The target was the polyhydroxyalkanoic acid system protein from Gammaproteobacteria.

Target sequence: MFLATINIQRSHQLPLDEIKQKAEQLAQNLTQRIGGRYRWQGDTVHYTYTGVKARIDCGESDILIDINLSFLASVFRGTIEEEVRETLDKHLT

Starting antibody Fv, with heavy chain (HC) and light chain (LC) each numbered sequentially: VH: QVQLQQSGTELKKPGASVKISCKATGYSVYDNFMEWIKQRPGHGLEWIGEILPSYGYTNYNENFKGKATFTANTSSNTVYMQLSSLTSEDSAVYYCARLDLDETHLYWGQGTLVTVSA VL: DIVMTQSQKFMSTSVGDRVSVTCKASQNIGDYLAWYQEKPGQSPKTLIYSASNRLSGVPDRFTGSASGTDFTLTITNVQSEDLAEYFCQQLYSYPLTFGGGTKLEIK

Folding the sequences together gives this model.
């Protein structure tokens, strides 16, 4: 069961292929900092690590990020939020 | 010590269904992905999909949506795949496999032969 | 879907030889590739993960390498027990597709 949820939505005016490149960079950074892996499904990136499941939905005008953390994975919350917000702030302002 | 034990050989008629079990020992299926793979003679390996019981998460290869359904019984540490509306194309060996999150590869069960014949 | 192509369906070799099994991805998959060995009458087992890393207990005569989207499993000093079918699998994008397989025969 998940004990914590992070939900982030940001608007953008980038082409879909460009927002997908940013989403992949975010997933790669999470993998590097925390571990785990990511996989594509259409315009969605699925990131998974023990006790962490994230979904990054790339839309034509927005990006939706939903992250679910188990009790034991809550130690990663700060790192995950920092990485997500840094990536979005850097690339979508 | 990690072992995946699958249920035995199945002989079925077209139109029937079959439910294959995959019992894990040495780890918990609750927090781990279980993959399902189809192997037809001469046709190689096809990824059917995966289940992660803790999240109620399933992801099916589009070619198997409507054909395969994954369920889990975490109290018995067992994952199941049901195949519906069987045809001769469903005759194959079916594997369950644990996907290792750290090493990005599979640990395989022994396989279950399903034969569909009139 | 990412297509994984193993263009050689069959290969024949002799004990002591060197062989290379190839696998080509239809797009960039990074190093998210595994190699599996299926011996007659046995279920598949992992040889290589992340394109080049040998799983513990796999003989060092098995080597994985990559160049762009071309992946190679090299077996040196082939032994009779290497009689098997070899498969690649990409783990980059759903569905997690496999190559068609390469059957290695030992004379």
């Amino acid at each position: 069961m998940f004990l914590a949820t992070i939900n982030i939505q940001r608007s953008h005016q980038l082409p879909l292929d460009e927002i997908k490149q940013k989403a992949e960079q975010l997933a790669q950074n999470l993998t590097q900092r925390i571990g785990g892996r990511y996989r594509w499904q259409g315009d969605t990136v699925h990131y998974t690590y023990t006790g962490v499941k994230a979904r990054i939905d790339c839309g034509e005008s927005d990006i939706l990020i939903d992250i679910n953390l188990s009790f034991l994975a809550s130690v990663f919350r700060g790192t995950i939020e920092e990485e997500v917000r840094e990536t979005l702030d850097k690339h979508l302002t | 010590q990690v072992q995946l034990q699958q249920s035995g050989t199945e002989l079925k008629k077209p139109g029937a269904s079959v439910k294959i079990s995959c019992k894990a020992t040495g780890y918990s299926v609750y927090d781990n992905f279980m993959e399902w793979i189809k192997q037809r003679p001469g046709h190689g390996l096809e990824w059917i999909g995966e289940i992660l019981p803790s999240y109620g998460y399933t992801n099916y290869n589009e070619n198997f949506k409507g054909k395969a359904t994954f369920t889990a019984n975490t109290s018995s540490n067992t994952v199941y795949m049901q195949l519906s509306s069987l045809t001769s194309e469903d005759s194959a060996v079916y594997y369950c496999a644990r996907l290792d999150l750290d090493e990005t590869h599979l640990y395989w069960g022994q396989g279950t032969l399903v034969t569909v014949s009139a | 879907d990412i297509v994984m192509t193993q263009s050689q369906k069959f290969m024949s070799t002799s004990v002591g030889d060197r062989v290379s099994v190839t696998c080509k991805a239809s797009q960039n998959i990074g190093d998210y590739l595994a190699w599996y060995q299926e011996k007659p009458g046995q279920s598949p087992k992992t040889l290589i993960y992340s394109a080049s890393n040998r799983l513990s207990g796999v003989p060092d005569r098995f080597t994985g390498s990559a160049s762009g989207t071309d992946f190679t499993l090299t077996i040196t000093n082939v032994q009779s027990e290497d009689l098997a079918e070899y498969f690649c699998q990409q783990l980059y994008s759903y569905p997690l597709t496999f190559g068609g397989g390469t059957k290695l025969e030992i004379k």

All structures and binding effects described here were computed, and none was measured in an experiment.

The first design, HC Y55V, was predicted to be a large impairment. In the starting antibody, HC Tyr55 in CDR-H2 rested against target Phe2. With valine there, the model could not place the antibody reliably. The short, branched side chain may have lacked the reach and surface area of the ring.

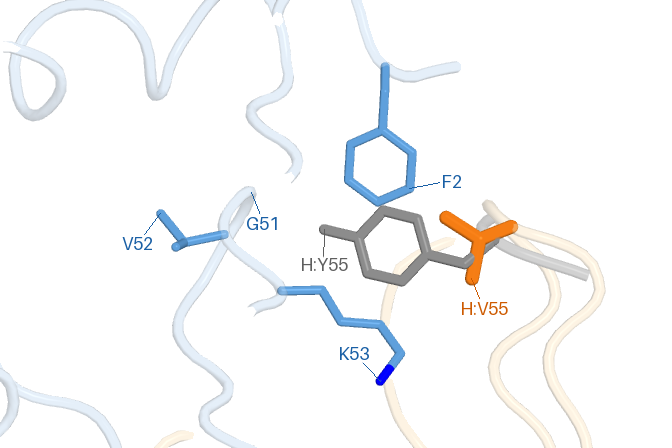
HC Y55V laid onto the earlier pose near target Phe2, Gly51, Val52 and Lys53, with the old side chain gray, the new one orange and target residues blue. Dashes in these pictures mark polar contacts in a single prediction; some don't hold up in repeat predictions, and the text doesn't count them.

With HC Y55E, the modelled complex weakened greatly relative to the start. No dependable pose emerged, so there were no new contacts to compare with the tyrosine's packing on target Phe2. Glutamate is costly to remove from water and was probably a poor substitute for an aromatic face.

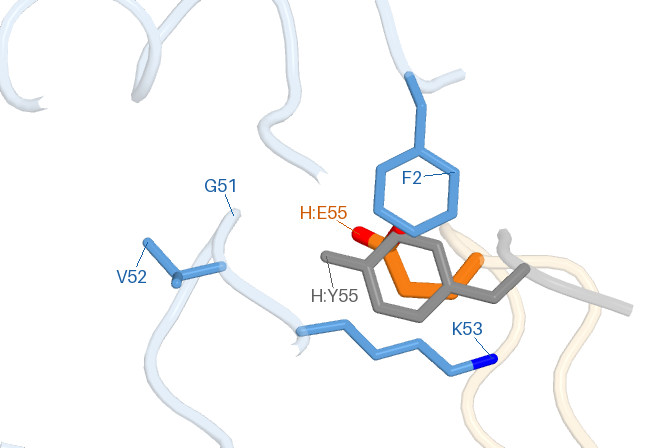
HC Y55E with target Phe2, Gly51, Val52 and Lys53.

Given HC Y55W, predicted binding rose. Tryptophan kept the contact with target Phe2 and also packed against target Gly51, Val52, Lys53, Asn68 and Leu69. Its larger ring system appeared to cover a patch that tyrosine had left mostly unused. This design became the current lead.

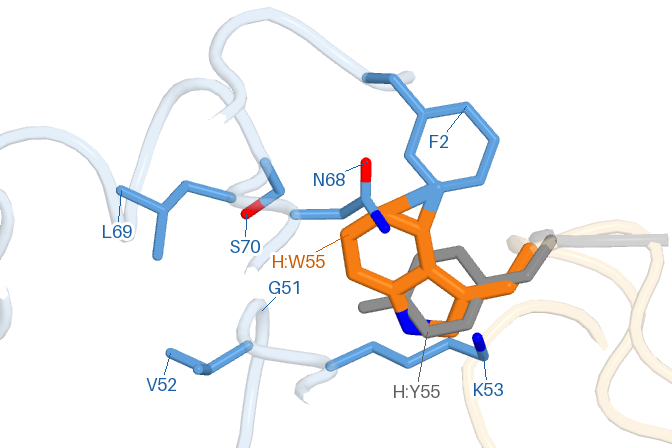
HC Y55W with target Phe2, Gly51 to Lys53, and Asn68 to Ser70.

From what the model said, HC D102Y + LC S93I likely diminished binding severely. HC Asp102 in CDR-H3 had only grazed target Arg37, while LC Ser93 in CDR-L3 had lain against target Trp40 and hydrogen-bonded to its backbone. The variant had no trustworthy pose. Either the lost serine hydroxyl or the added bulk could have been responsible, and the two mutations could not be judged separately.

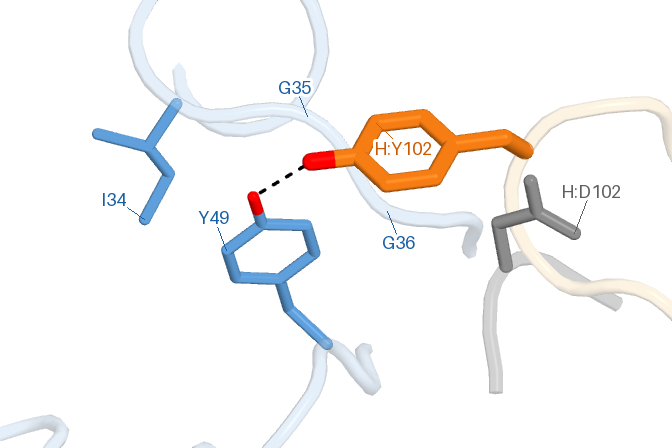
HC D102Y with target Ile34, Gly35, Gly36 and Tyr49.

According to the structural model, HC W55M + HC D102E sharply decreased binding. The broad packing of HC Trp55 and the faint contact of HC Asp102 with target Arg37 gave way to an uncertain placement. Flexible methionine may have been unable to replace a flat, rigid ring, although the longer acid at HC position 102 could have contributed.

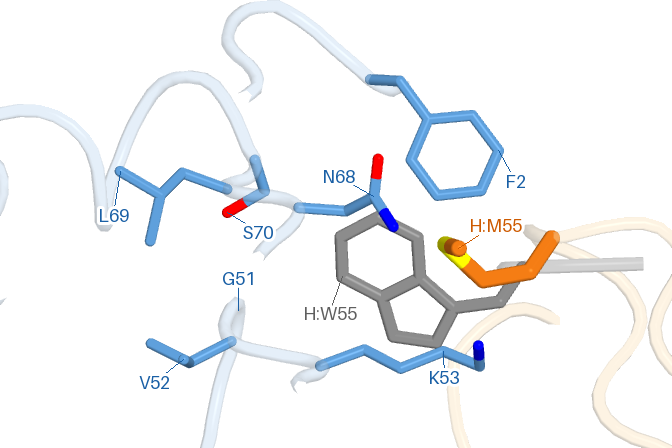
HC W55M laid onto the earlier pose near target Phe2, Gly51 to Lys53, and Asn68 to Ser70.

LC S93Y came out of the model as a probable impairment. Tyrosine packed against target Trp40 and Gln41 and hydrogen-bonded to the backbone of target Gly42, but gave up serine's bond to the Trp40 backbone. The short hydroxyl's original bond therefore seemed more valuable than the contacts a larger side chain could reach.

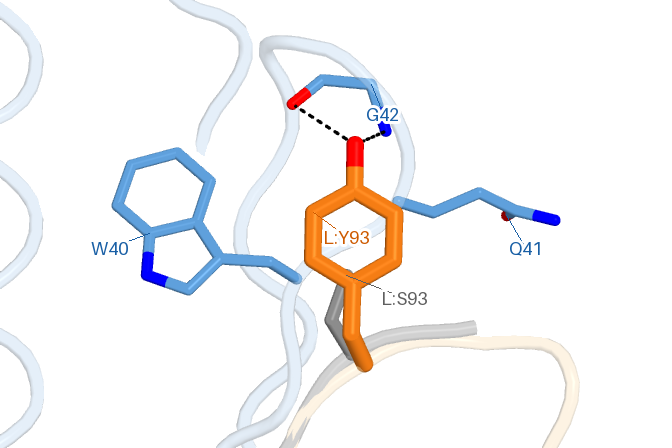
LC S93Y with target Trp40, Gln41 and Gly42.

Owing to LC Y94W, the predicted complex became much weaker. LC Tyr94 in CDR-L3 had hydrogen-bonded to target Arg39, packed against Arg39 and Gln41, and paired its backbone with that of target Trp40. The model found no convincing arrangement for the variant. Tryptophan lacks the hydroxyl and may also have been too wide for this site.

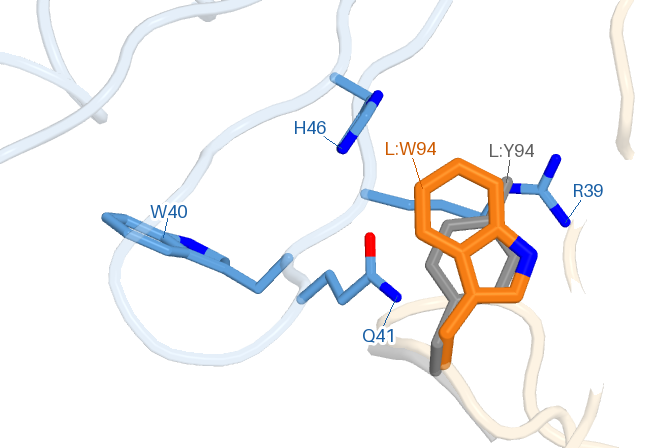
LC Y94W with target Arg39, Trp40, Gln41 and His46.

Computed binding, given HC L99S, rose substantially. Leucine at this CDR-H3 position had merely brushed target Arg39. Serine formed a hydrogen bond to target Arg37, and HC Asp102 gained one to the backbone of target Gly36. A small polar residue plausibly suited these arginines better and let the loop settle against the target. The design became the current lead, carrying HC Y55W + HC L99S.

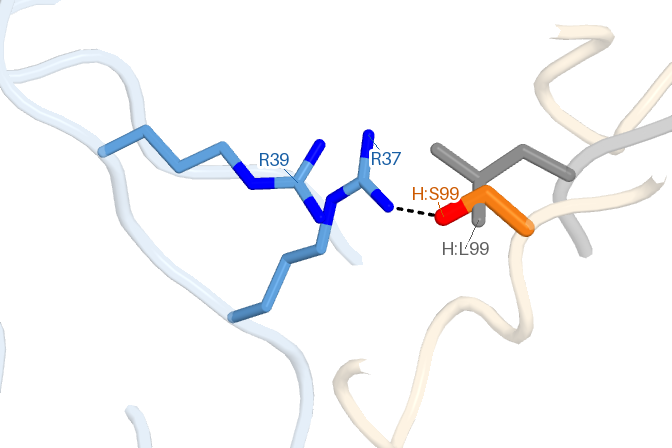
HC L99S with target Arg37 and Arg39.

The model indicated that HC W55R + HC D102E likely diminished binding by a wide margin. In the current lead, HC Trp55 covered target Leu3, Gly51, Val52, Lys53, Asn68 and Leu69, whereas arginine made only glancing contacts. HC Glu102 packed against target Tyr49 in place of aspartate's bond to the Gly36 backbone. Lost ring packing and a positive charge near target Lys53 were plausible causes, but neither mutation was tested alone.

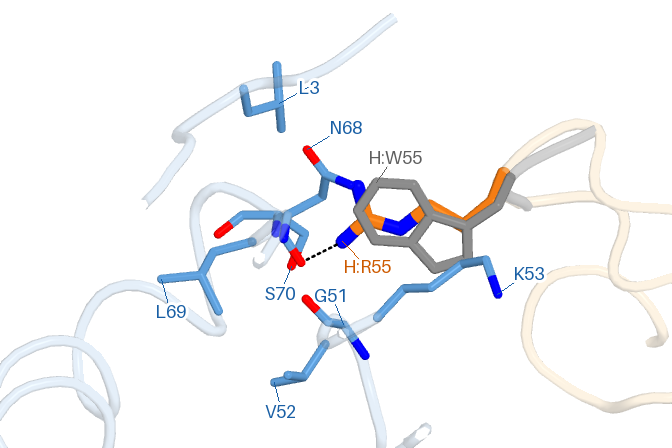
HC W55R with target Leu3, Gly51 to Lys53, and Asn68 to Ser70.

In the structural model, HC D100G + LC G30N increased binding. LC Gly30 in CDR-L1 had made no lasting contact, and asparagine supplied an amide that hydrogen-bonded to target Glu24. HC position 100 in CDR-H3 only skimmed target Arg37 before and after. The new bond was the visible gain, though glycine may also have eased the shape of CDR-H3. Both mutations were carried into the current lead.

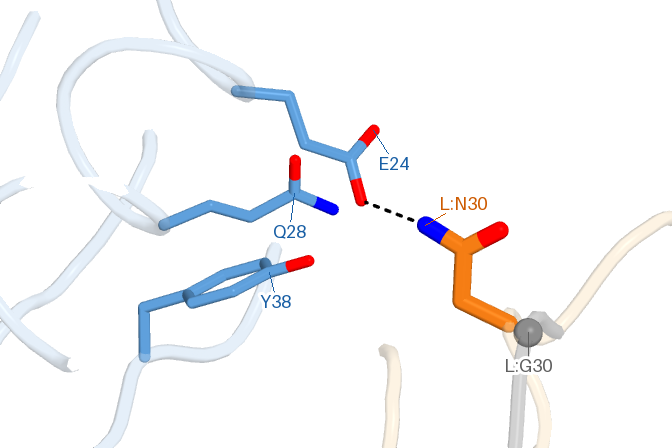
LC G30N with target Glu24, Gln28 and Tyr38.

LC Y94W, tried again on this updated background, was a predicted impairment. Tryptophan retained the packing against target Arg39 and Gln41 and the backbone bond to Trp40, and it added target His46. Elsewhere, hydrogen bonds formed from HC Leu101 to target Arg37 and from LC Tyr32 to target Tyr38, while those from HC Asn59 to target Gln41 and from the HC Glu103 backbone to target Arg37 disappeared. The larger ring seemed to shift the interface at a net cost.

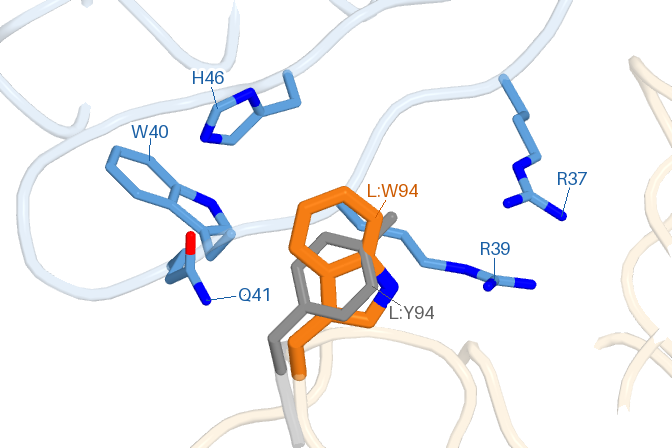
LC Y94W with target Arg37, Arg39, Trp40, Gln41 and His46.

As a result of HC F33G + HC S99F, the modelled complex weakened drastically. HC Phe33 in CDR-H1 had leaned on target Arg37 and Thr48, and glycine kept neither contact. HC Phe99 packed against target Arg39, where serine by then only lightly touched the two arginines. LC Tyr94 gained target His46, but HC Trp55 lost target Leu69, HC Leu101 lost target Thr50, and HC Glu103 lost its backbone bond to target Arg37. A ring at the new position apparently could not make up for the one removed.

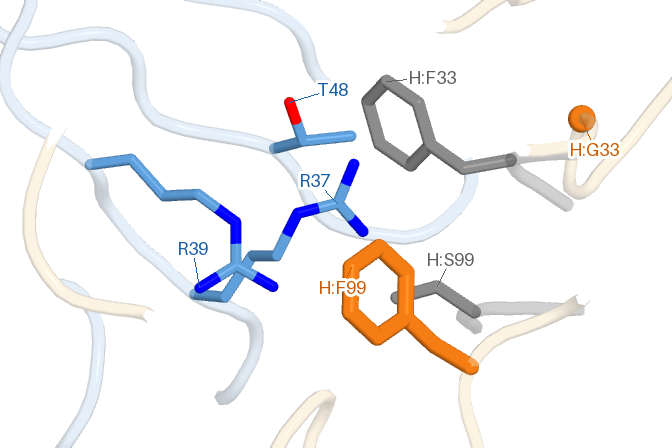
HC F33G + HC S99F with target Arg37, Arg39 and Thr48.

Given HC Y57E, expected binding stayed about level. HC Tyr57 in CDR-H2 had packed against target Lys53, while glutamate scarcely reached Lys53 or target Thr48 and formed no salt bridge. LC Tyr94 gained a hydrogen bond to target Arg37, but HC Asn59 and HC Glu103 lost their bonds to the target. The ring seemed dispensable, and an opposite charge near the lysine brought no evident benefit. The current lead kept its tyrosine.

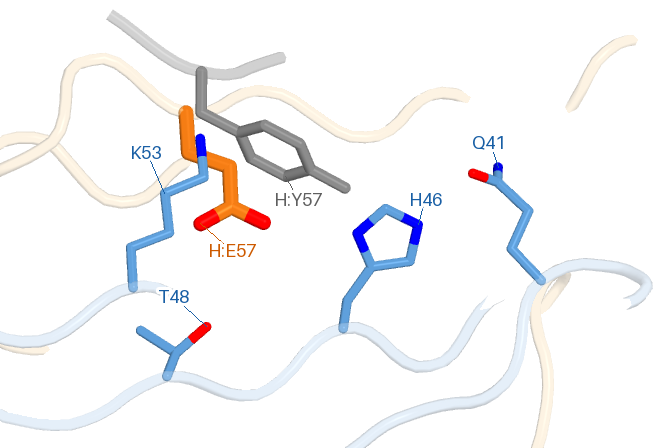
HC Y57E with target Gln41, His46, Thr48 and Lys53.

By the model's account, HC S54D likely diminished binding. This CDR-H2 residue exchanged a marginal contact with target Met1 for an equally marginal one with target Gly51, and LC Tyr32 gained a hydrogen bond to target Tyr38. These contacts did not explain the decline.

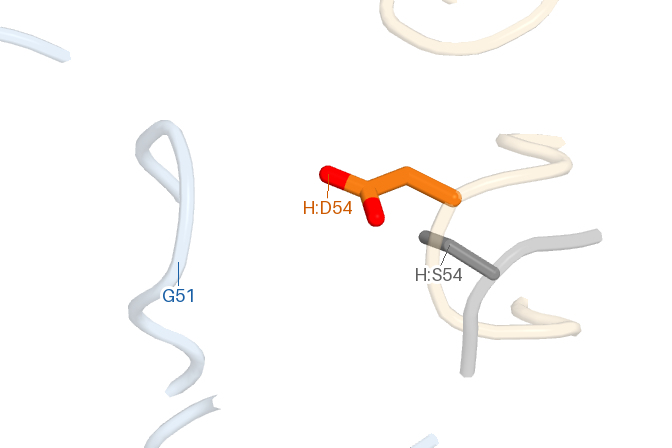
HC S54D with target Gly51.

According to the prediction, LC Y92D greatly decreased binding. LC Tyr92 in CDR-L3 had packed against and hydrogen-bonded to both target Glu24 and Trp40, besides pairing with the Trp40 backbone. The aspartate variant could not be positioned with confidence. Removing the ring and bringing a negative charge near target Glu24 probably both counted against it.

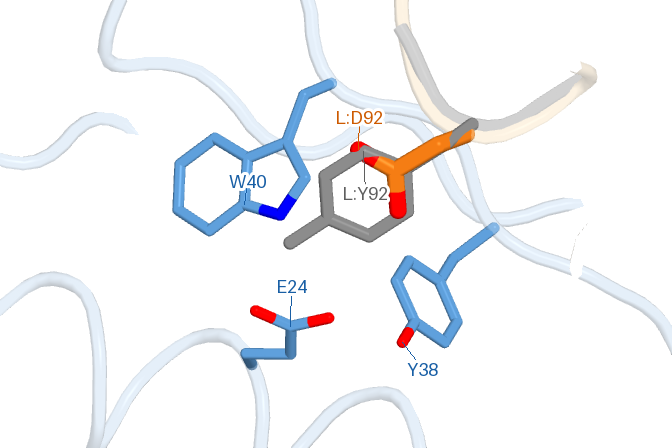
LC Y92D laid onto the earlier pose near target Glu24, Tyr38 and Trp40.

HC G100A was, in the model, a probable wash. Glycine had hardly touched target Arg37, whereas the alanine backbone hydrogen-bonded to it, and neighboring HC Leu101 moved its packing from target Thr50 to Thr48. The loop appeared to accommodate a methyl group without profiting from it, and glycine stayed in the current lead.

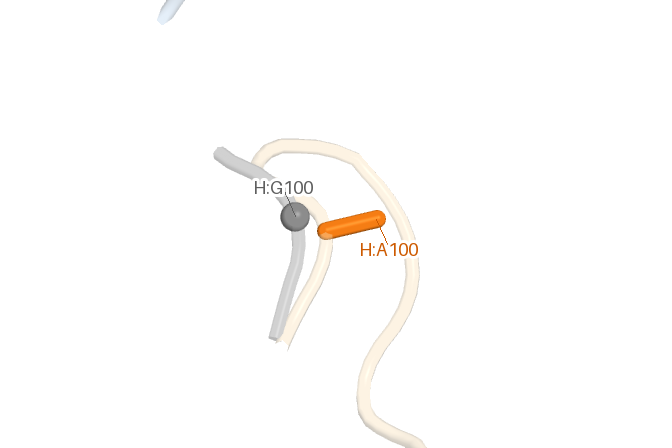
HC G100A, with no target residue close enough to be drawn.

With LC Y32D, the predicted complex held about as well as before. LC Tyr32 in CDR-L1 had rested on target Tyr38, and aspartate made no consistent contact in its place. That aromatic contact thus seemed to contribute little, in contrast to LC position 92, where the same substitution had been costly. The mutation was not carried forward.

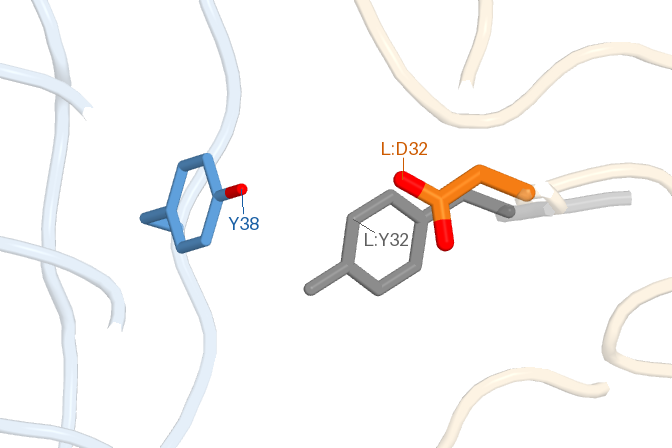
LC Y32D with target Tyr38.

The best design overall was HC Y55W + HC L99S + HC D100G + LC G30N. It was predicted to bind far better than the starting antibody, and its interface was modelled with confidence.

Final sequence: VH: QVQLQQSGTELKKPGASVKISCKATGYSVYDNFMEWIKQRPGHGLEWIGEILPSWGYTNYNENFKGKATFTANTSSNTVYMQLSSLTSEDSAVYYCARSGLDETHLYWGQGTLVTVSA VL: DIVMTQSQKFMSTSVGDRVSVTCKASQNINDYLAWYQEKPGQSPKTLIYSASNRLSGVPDRFTGSASGTDFTLTITNVQSEDLAEYFCQQLYSYPLTFGGGTKLEIK

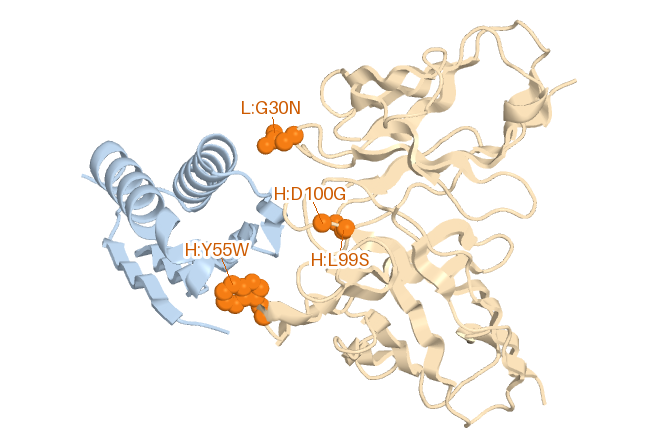
The whole final complex, with the target pale blue, the binder pale orange and the side chains that differ from the start shown as orange spheres.

The predictions favored a binder that held CDR-L3 against target Arg39, Trp40 and Gln41. LC Tyr92 and LC Tyr94 paired their backbones with target Trp40 while their rings packed on either side, and LC Ser93 added a hydrogen bond from its small side chain. Every replacement tried in this stretch fared worse. Around it, HC Glu35 and HC Glu50 formed salt bridges with target Arg39, and HC Asn59 hydrogen-bonded to target Gln41, although these binder positions were never varied.

At HC position 55, the model preferred a broad aromatic side chain over target Gly51 to Lys53, Asn68 and Leu69, with tryptophan ahead of tyrosine. Near target Arg37 it favored small residues in CDR-H3, namely serine at HC position 99 and glycine or alanine at HC position 100. The serine's own hydrogen bond did not persist, so its size may have mattered more. HC Phe33 on target Arg37 and Thr48, and LC Asn30 on target Glu24, also looked worth keeping, though the evidence for each came from paired mutations.

The predictions argued against non-aromatic residues at HC position 55, aspartate at HC position 54 or LC position 92, and added bulk at HC position 99 or LC positions 93 and 94. HC Tyr57 and LC Tyr32 were more permissive, each accepting an acidic replacement with little change in predicted binding.